The target was the DUF3887 domain-containing protein from Shimia, possibly a single domain of it.

Target sequence: MKKFTAYAALLAICTASVTQAQTNQRTQFNQGLAMFNELVMQHELGEAIDLIQIDKAYGEKDIEALNDVLRKTVPDDFVGSSTVQSAALKNGFRQELLAYWTEAGDYFYVYILMHRREDGFAVLNLQYGKDVQELLGLF

Starting nanobody, numbered sequentially along the chain: QVQLQESGGGLVQPGGSLRLSCAASGFTFSIKLMRWYRQAPGEEREFVAFITRSRGTTNYADSVKGRFTISRDNGKNTLYLQMNSLKPEDTAVYFCVAALGGFGVSWGQGTQVTVSS

Modelled complex:
């Protein structure tokens, strides 16, 4: 059957530093957004929002309350996600509108206004809900 | 400076067990969501598990549910992955990942797990 040798283990260990090459701001943004989307897809809205905050740490009770909002609003499993709208503004400001949907066609959206700083992206405004037109109006 | 250092990987037979550790420094570990990812040769990195800051919520990829257990010791700034009933398809480099806020993400160097007879 397939045989894994010690040299394969050593090669993986020798390449351990490759993950640090992914610290530039665009790579970090893409990875962080992917993790945000994964958390929302798992009905962990509170964890997703906490993931992106620089200046605020949520307590466990607040995180669970936010998770419960999403679980009650869209109880079925999500099957997809996408960026609806993305806008780069001047001086490192940007907006993202994200969508998540179930197989039955029930949709949930998240809007984020942020500012690129040296310590990451500061979240200036975050809105969510089922009314895409209301959120598109924030652009 | 954020540092994540994995350990505990190695060669194990199918059905065996391993416990991975990730020592964290350079950030307030106790308030951060922590994750394990893995990457098999020639494949993209795959989510394995996450644990919330308060140890109240865990989540697992379907492929590892019931076999793997994520945990954390906030007093030691250490994340753990207990891997039981290991299968050849669990062979991968396992990465510790910290979500740092502001879309900041930090990855460890990885530790190799090889499941082979």
């Amino acid at each position: 059957m397939k045989k894994f040798t010690a040299y394969a283990a050593l090669l993986a260990i020798c390449t351990a530093s490759v993950t640090q090459a992914q610290t530039n701001q665009r790579t970090q943004f893409n990875q962080g957004l992917a993790m945000f989307n994964e958390l929302v897809m798992q009905h962990e809205l509170g964890e997703a929002i906490d993931l992106i905050q620089i200046d605020k740490a949520y307590g466990e009770k607040d995180i669970e309350a936010l998770n419960d909002v999403l679980r009650k609003t869209v109880p079925d499993d999500f099957v997809g996600s996408s960026t609806v709208q993305s806008a780069a503004l001047k001086n490192g400001f940007r907006q993202e509108l994200l969508a998540y949907w179930t197989e039955a066609g029930d949709y949930f959206y998240v809007y984020i206004l942020m500012h690129r700083r040296e310590d990451g992206f500061a979240v200036l405004n975050l809105q969510y809900g089922k009314d895409v037109q209301e959120l598109l109006g924030l652009f | 400076q954020v540092q994540l250092q994995e350990s505990g990987g190695g060669l194990v037979q199918p059905g065996g067990s391993l416990r991975l550790s990730c020592a964290a420094s350079g950030f307030t570990f106790s308030i951060k969501l922590m994750r394990w990812y893995r990457q098999a040769p020639g494949e993209e990195r795959e989510f394995v598990a996450f644990i919330t800051r308060s140890r109240g919520t865990t989540n697992y990829a379907d492929s590892v549910k019931g076999r793997f257990t994520i945990s954390r010791d906030n007093g030691k700034n250490t994340l753990y992955l207990q891997m039981n009933s290991l299968k050849p398809e669990d062979t991968a480099v396992y990465f510790c990942v910290a979500a740092l806020g502001g879309f900041g993400v930090s990855w460890g160097q990885g530790t190799q797990v090889t499941v082979s007879s």

Nothing was tested at the bench: all structures and effects on binding were computed.

## Round 1: Position 57

With p.Thr57Lys in CDR2, affinity for the target was predicted to increase. The binder's threonine had rested against target Glu44; lysine kept that contact and added a salt bridge, which probably outweighed its nearness to the positively charged target Arg71. Elsewhere, binder Leu33 reached target Leu51, while binder Phe103 lost touch with target Phe121. The change was carried forward.

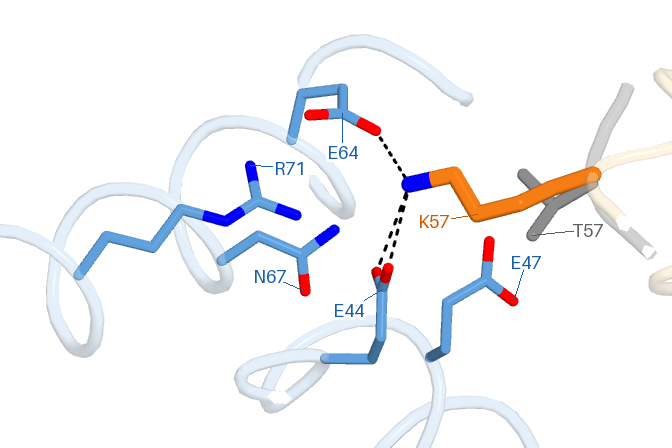
The p.Thr57Lys change near target Glu44 and Arg71, with the old side chain gray, the new one orange and target residues blue. Only one of the repeated predictions is pictured each time, with dashes for its possible hydrogen bonds; the text follows the consensus of the predictions, so the two can differ.

## Round 2: Positions 30, 33 and 54

Together, p.Ser30Arg and p.Leu33Glu in CDR1 and p.Ser54Asn in CDR2 improved predicted binding. Binder positions 30 and 54 had no consistent partner before or after, and Glu33 retained the leucine's contact with target Leu51 but gave up Leu39. These contacts did not explain the gain. All three changes were kept.

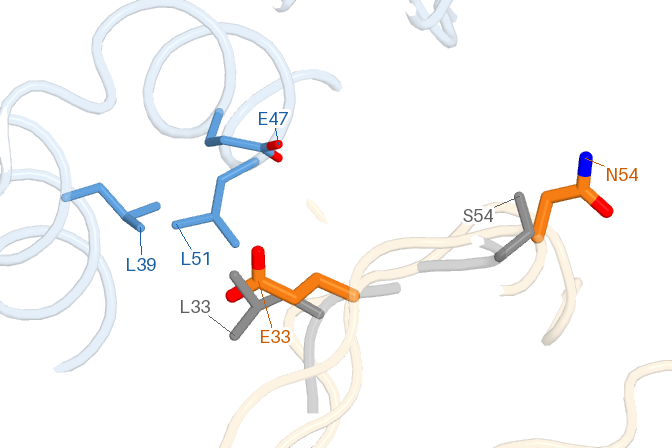
The p.Leu33Glu and p.Ser54Asn changes with target Leu39, Glu47 and Leu51.

## Round 3: Positions 32, 35, 101 and 103

Applied to the best design so far, p.Lys32Arg, p.Arg35Trp, p.Gly101Glu and p.Phe103Ser strongly disfavored binding in the model, which could not place the variant reliably. Binder Lys32 had hydrogen-bonded to the backbone of target Ile54, Arg35 had paired with target Glu38, and Gly101 had skirted the target's 51–54 stretch. Binder Phe103 had nestled among target Phe29, Gly32, Leu33, Ile52 and Met114, a hydrophobic site that a small, polar serine would fill poorly. No single cause could be isolated, and the set was discarded.

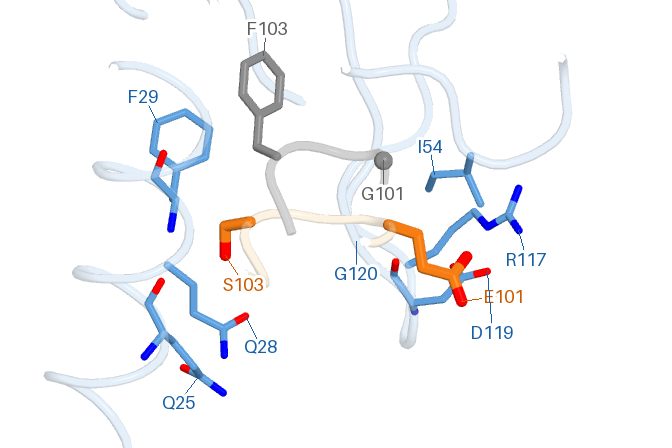
The p.Phe103Ser and p.Gly101Glu changes laid onto the earlier pose, with target Phe29, Ile54 and Asp119.

## Round 4: Position 53

In terms of predicted binding, p.Arg53Ile in CDR2 was a step backward. The arginine had formed a salt bridge with target Asp50, lain against Ala57 and hydrogen-bonded to the backbone of Tyr58. Isoleucine only grazed these residues, presumably because it is shorter and has neither a charge nor a side-chain hydrogen-bond donor. Arginine was retained.

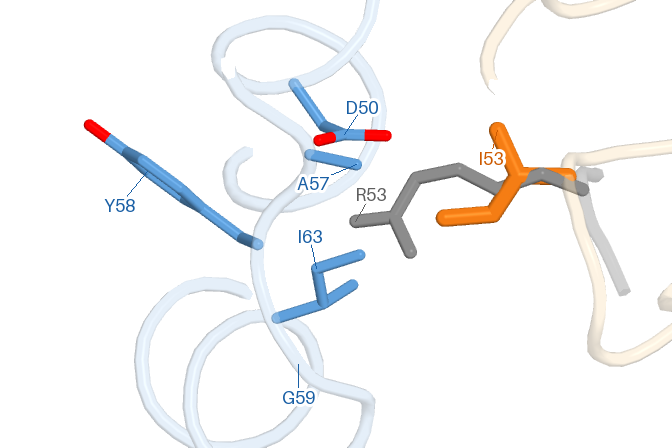
The p.Arg53Ile change beside target Asp50, Ala57 and Tyr58.

## Round 5: Positions 50, 59, 101 and 105

The binder was modified through p.Phe50Leu, p.Asn59Gln, p.Gly101Ile and p.Val105Ser, and its computed affinity fell sharply, with no dependable pose. Previously, binder Phe50 had covered target Leu39, Asn59 had hydrogen-bonded to target Gln42, and Val105 had leaned on target Gln31 and Met35. Lost hydrophobic surface and added bulk at position 101 were both plausible causes. None of the changes was kept.

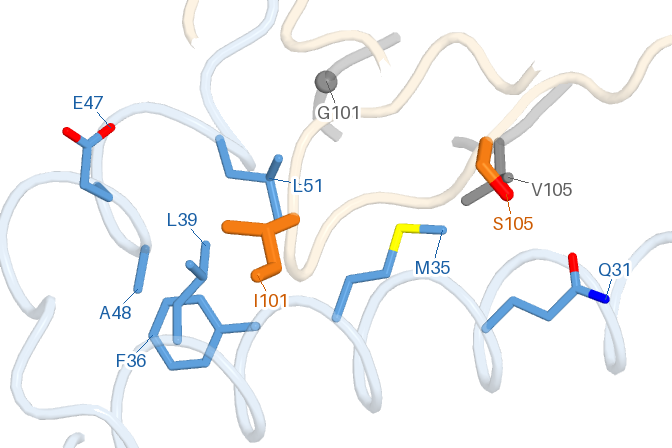
The p.Gly101Ile and p.Val105Ser changes laid onto the earlier pose, with target Gln31, Met35 and Leu51.

## Round 6: Positions 52, 56 and 101

The model suggested that p.Thr52Ser, p.Gly56Ala and p.Gly101Ile greatly weakened binding, and it produced no credible complex. Binder Thr52 had only brushed target Glu47, and Gly56 had lacked a stable partner. Suspicion fell on position 101, also altered in rounds 3 and 5, although this combination could not settle the matter. The set was dropped.

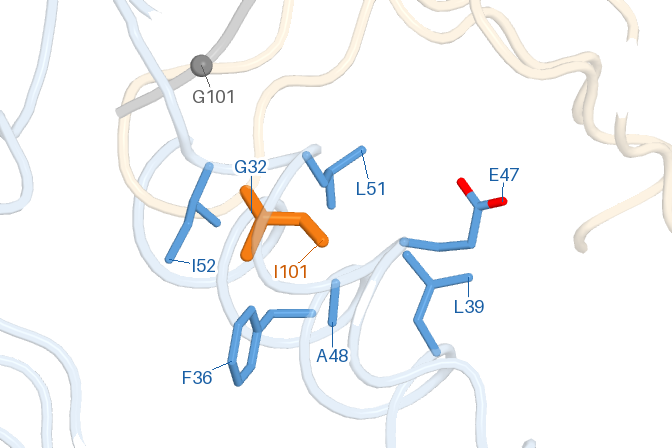
The p.Gly101Ile change laid onto the earlier pose, with target Phe36, Leu51 and Ile52.

## Round 7: Position 102

With p.Gly102Tyr in CDR3, affinity was expected to decrease steeply, and the binder's position became uncertain. The glycine's backbone had hydrogen-bonded to the backbones of target Ile52 and Phe121. Such pairing demands a close approach, which an aromatic ring probably obstructed, or a conformation that only glycine adopts easily. Glycine stayed.

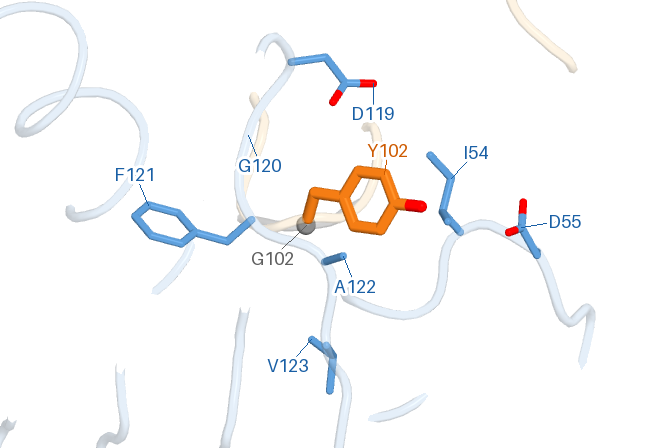
The p.Gly102Tyr change near target Asp119, Gly120 and Phe121.

## Round 8: Position 101

On its own, p.Gly101Val severely weakened predicted binding and left no trustworthy pose. The glycine had made only glancing contact with target Leu51, Ile52, Gln53, Ile54 and Asp119, so its value likely lay in its small size or backbone freedom. That reading also fitted the earlier variants bearing glutamate or isoleucine here. Valine was not adopted.

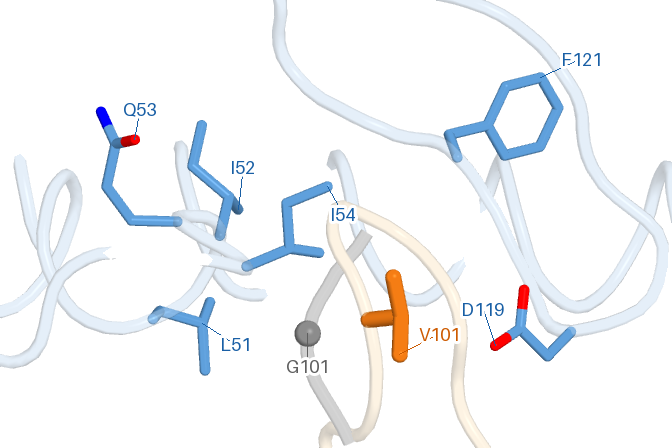
The p.Gly101Val change with target Leu51, Ile52, Gln53 and Ile54.

## Round 9: Positions 53, 103 and 104

Introduced into the best design so far, p.Arg53Gly, p.Phe103Arg and p.Gly104Ala were computed to disfavor binding heavily, and no convincing complex emerged. The set removed the side chain that had paired with target Asp50, put a charge in place of the ring occupying the hydrophobic site, and enlarged a glycine lying near target Gln28. Any of these could have contributed, and all were discarded.

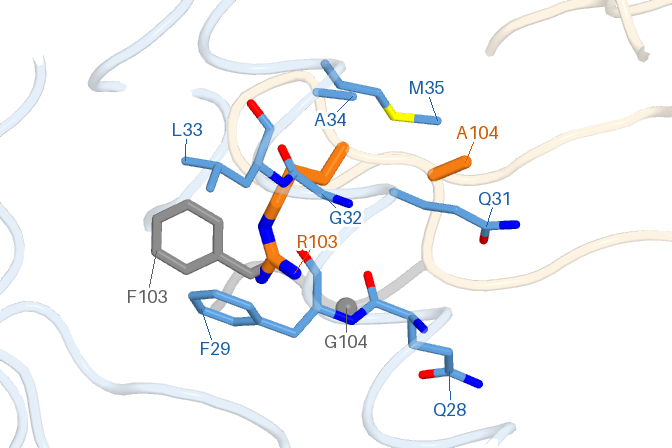
The p.Phe103Arg and p.Gly104Ala changes laid onto the earlier pose, with target Gln28, Phe29 and Leu33.

## Round 10: Position 57

For modelled binding, p.Lys57Asn was a setback relative to the best design so far. Asparagine hydrogen-bonded to target Glu47 and escaped the proximity of Arg71, but forfeited both the packing and the salt bridge with Glu44. Since lysine had also outperformed threonine, a long, positive side chain appeared to suit this acidic spot. Lysine was kept.

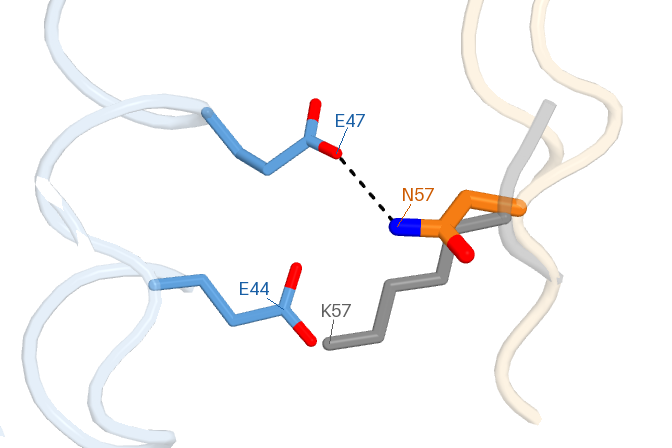
The p.Lys57Asn change with target Glu44 and Glu47, the old binder laid onto the new pose.

## Round 11: Positions 33, 50, 102 and 103

The binder received p.Glu33Thr, p.Phe50Asp, p.Gly102Lys and p.Phe103Ala, and its predicted affinity plunged, with no reliable placement. Binder Glu33 had touched target Leu51, Phe50 had met target Leu39, and Gly102 and Phe103 had supplied backbone pairing and hydrophobic packing, respectively. Losing two aromatic rings and a sensitive glycine offered several possible explanations. The variant was set aside.

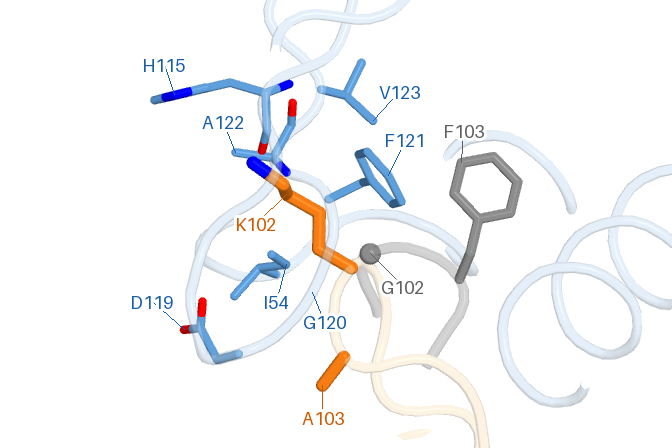
The p.Gly102Lys and p.Phe103Ala changes laid onto the earlier pose, with target Ile54, Asp119 and Phe121.

## Round 12: Positions 35, 97 and 105

The prediction was that p.Arg35Trp, p.Val97Ile and p.Val105Ile weakened binding. Tryptophan lay against target Met35, Glu38 and Leu39 but could not reproduce the arginine's salt bridge to Glu38. Binder Ile97 engaged target Met35 more fully than valine had, and Ile105 kept its predecessor's contacts while adding a backbone hydrogen bond to target Gln28. Binder Glu33 also came near the similarly charged target Asp50. The extra packing, which included binder Phe47 and Thr52, apparently failed to offset poorer electrostatics, and the changes were not kept.

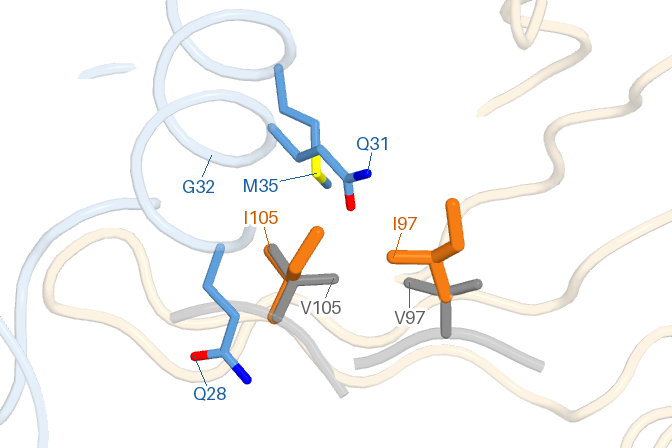
The p.Val105Ile and p.Val97Ile changes with target Gln28, Gln31 and Met35.

## Round 13: Positions 29, 52, 55 and 99

With p.Phe29Ser, p.Thr52Ser, p.Arg55Ser and p.Ala99Gly, affinity was predicted to increase greatly. Binder Ser52 and Ser55 both hydrogen-bonded to target Glu47, where threonine had made scant contact and arginine none that lasted; Ser55 also met target Glu60. Gly99 loosened the alanine's contact with target Leu51, and binder position 29 remained unengaged.

The pose shifted. Binder Lys32 took over the salt bridge to target Asp50 from Arg53, which also left Ala57. The lysine gained contact with target Leu51 and moved its backbone-directed hydrogen bond from Ile54 to Gln53. Smaller side chains may have let the binder settle more favorably, though none could be credited alone. All four changes were carried forward.

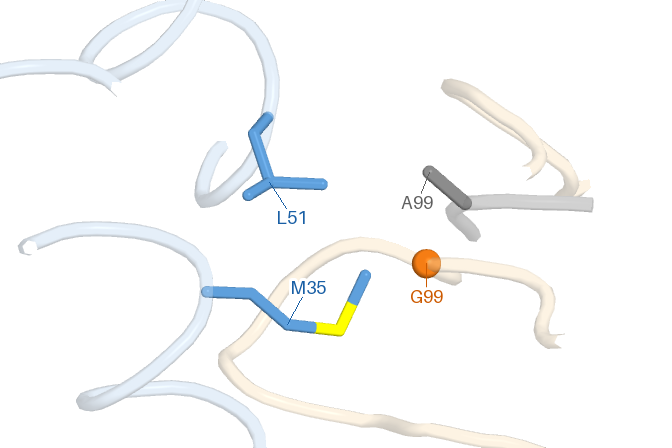
The p.Ala99Gly change beside target Met35 and Leu51.

## Round 14: Position 99

The CDR3 change p.Gly99Arg markedly weakened computed binding. Arginine pressed against target Met35 and Leu51, which glycine had only skimmed, and the pose moved. Binder Arg30 and Tyr37 found new contacts, but Glu33 and the Arg35 hydrogen bond to target Met35 disengaged, as did the packing of Lys57 against target Glu44. A nonpolar spot that had accepted alanine and glycine seemed ill suited to a long, charged residue. Glycine remained.

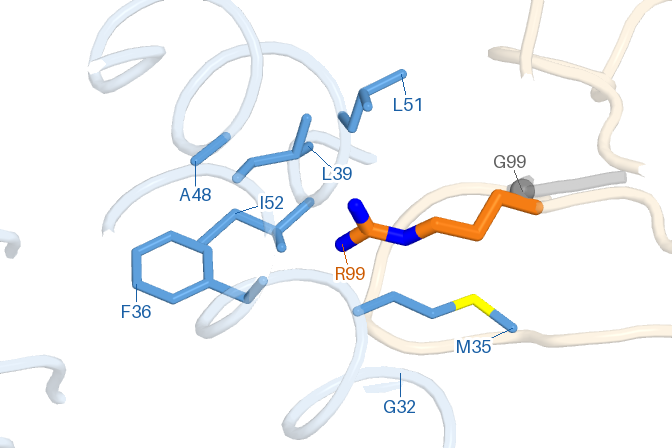
The p.Gly99Arg change among target Met35, Phe36, Leu39 and Leu51.

## Round 15: Position 50

Applied to the best design so far, p.Phe50Tyr was essentially binding-neutral in the model. The ring still covered target Leu39, although its contact with target Glu47 lapsed, as did the hydrogen bond from binder Asn59 to target Gln42. Either aromatic residue appeared adequate, and phenylalanine was retained.

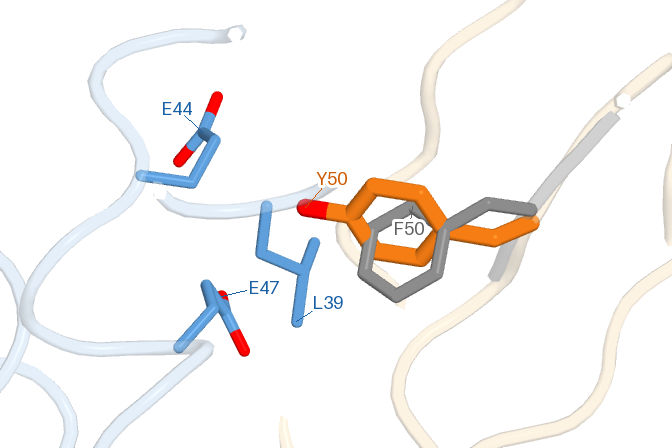
The p.Phe50Tyr change with target Leu39, Glu44 and Glu47.

## Round 16: Position 30

In terms of predicted binding, the reversion p.Arg30Ser was neither a gain nor a loss. Arginine had only brushed target Asp119, and serine had no regular partner, suggesting that this peripheral position contributed little. Arginine was left in place.

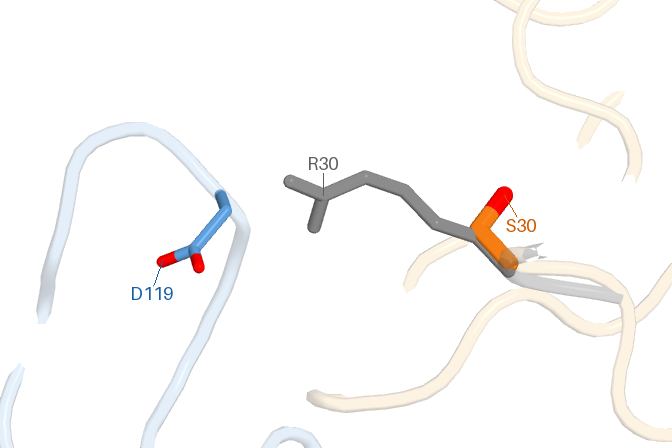
The p.Arg30Ser change near target Asp119.

## Round 17: Position 33

The binder was altered through p.Glu33Ile, and its modelled affinity held about steady. Isoleucine exchanged the glutamate's contacts with target Met35 and Leu51 for one with Leu39. Binder Asn54, Ser55 and Lys57 gained packing, while Arg35 and Asn59 lost hydrogen bonds and Trp107 lost its packing against target Gln31. These differences may have cancelled out, and glutamate was kept.

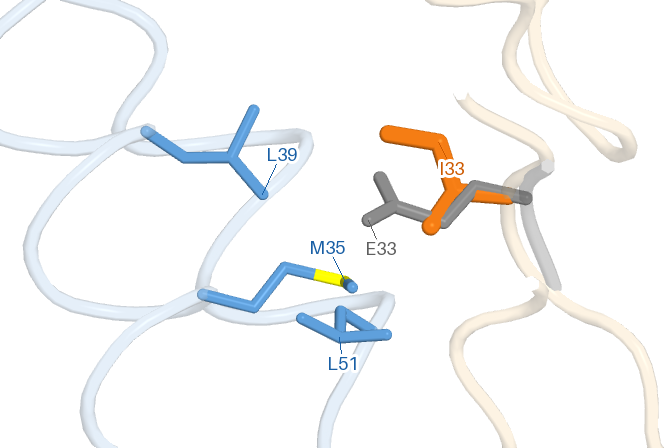
The p.Glu33Ile change with target Met35, Leu39 and Leu51.

## The final design and the target's preferences

The best design overall came from round 13 and carried p.Phe29Ser, p.Ser30Arg, p.Leu33Glu, p.Thr52Ser, p.Ser54Asn, p.Arg55Ser, p.Thr57Lys and p.Ala99Gly. It was predicted to bind far better than the starting nanobody, through a confidently modelled interface.

Final sequence: QVQLQESGGGLVQPGGSLRLSCAASGFTSRIKEMRWYRQAPGEEREFVAFISRNSGKTNYADSVKGRFTISRDNGKNTLYLQMNSLKPEDTAVYFCVAGLGGFGVSWGQGTQVTVSS

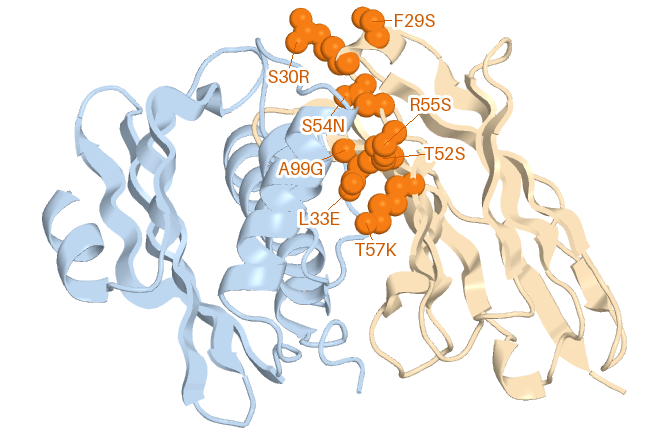
The final complex, with the target pale blue, the binder pale orange and side chains differing from the start shown as orange spheres.

The predictions favored a compact CDR3 in which Gly101 and Gly102 paired with the backbone of target Leu51, Ile52 and Phe121. Beside them, binder Phe103 filled the hydrophobic site formed by target Phe29, Gly32, Leu33, Ile52, Met114 and Phe121; every variant lacking it fared far worse, although it was never changed alone. An aromatic residue at binder position 50 covered target Leu39, while Val97 and Val105 met target Met35.

Around this core, the predictions favored positive or hydrogen-bonding partners for the target's acidic residues: binder Lys57 for Glu44, Arg35 and Tyr37 for Glu38, Lys32 and Asn54 for Asp50, and Ser52 and Ser55 for Glu47. Binder positions 30 and 33 tolerated the single substitutions tried. The changes to avoid were replacing either glycine at 101 or 102, putting a bulky, charged residue at 99, and giving up a salt bridge, as with Asn57 or, in the earlier pose, Ile53.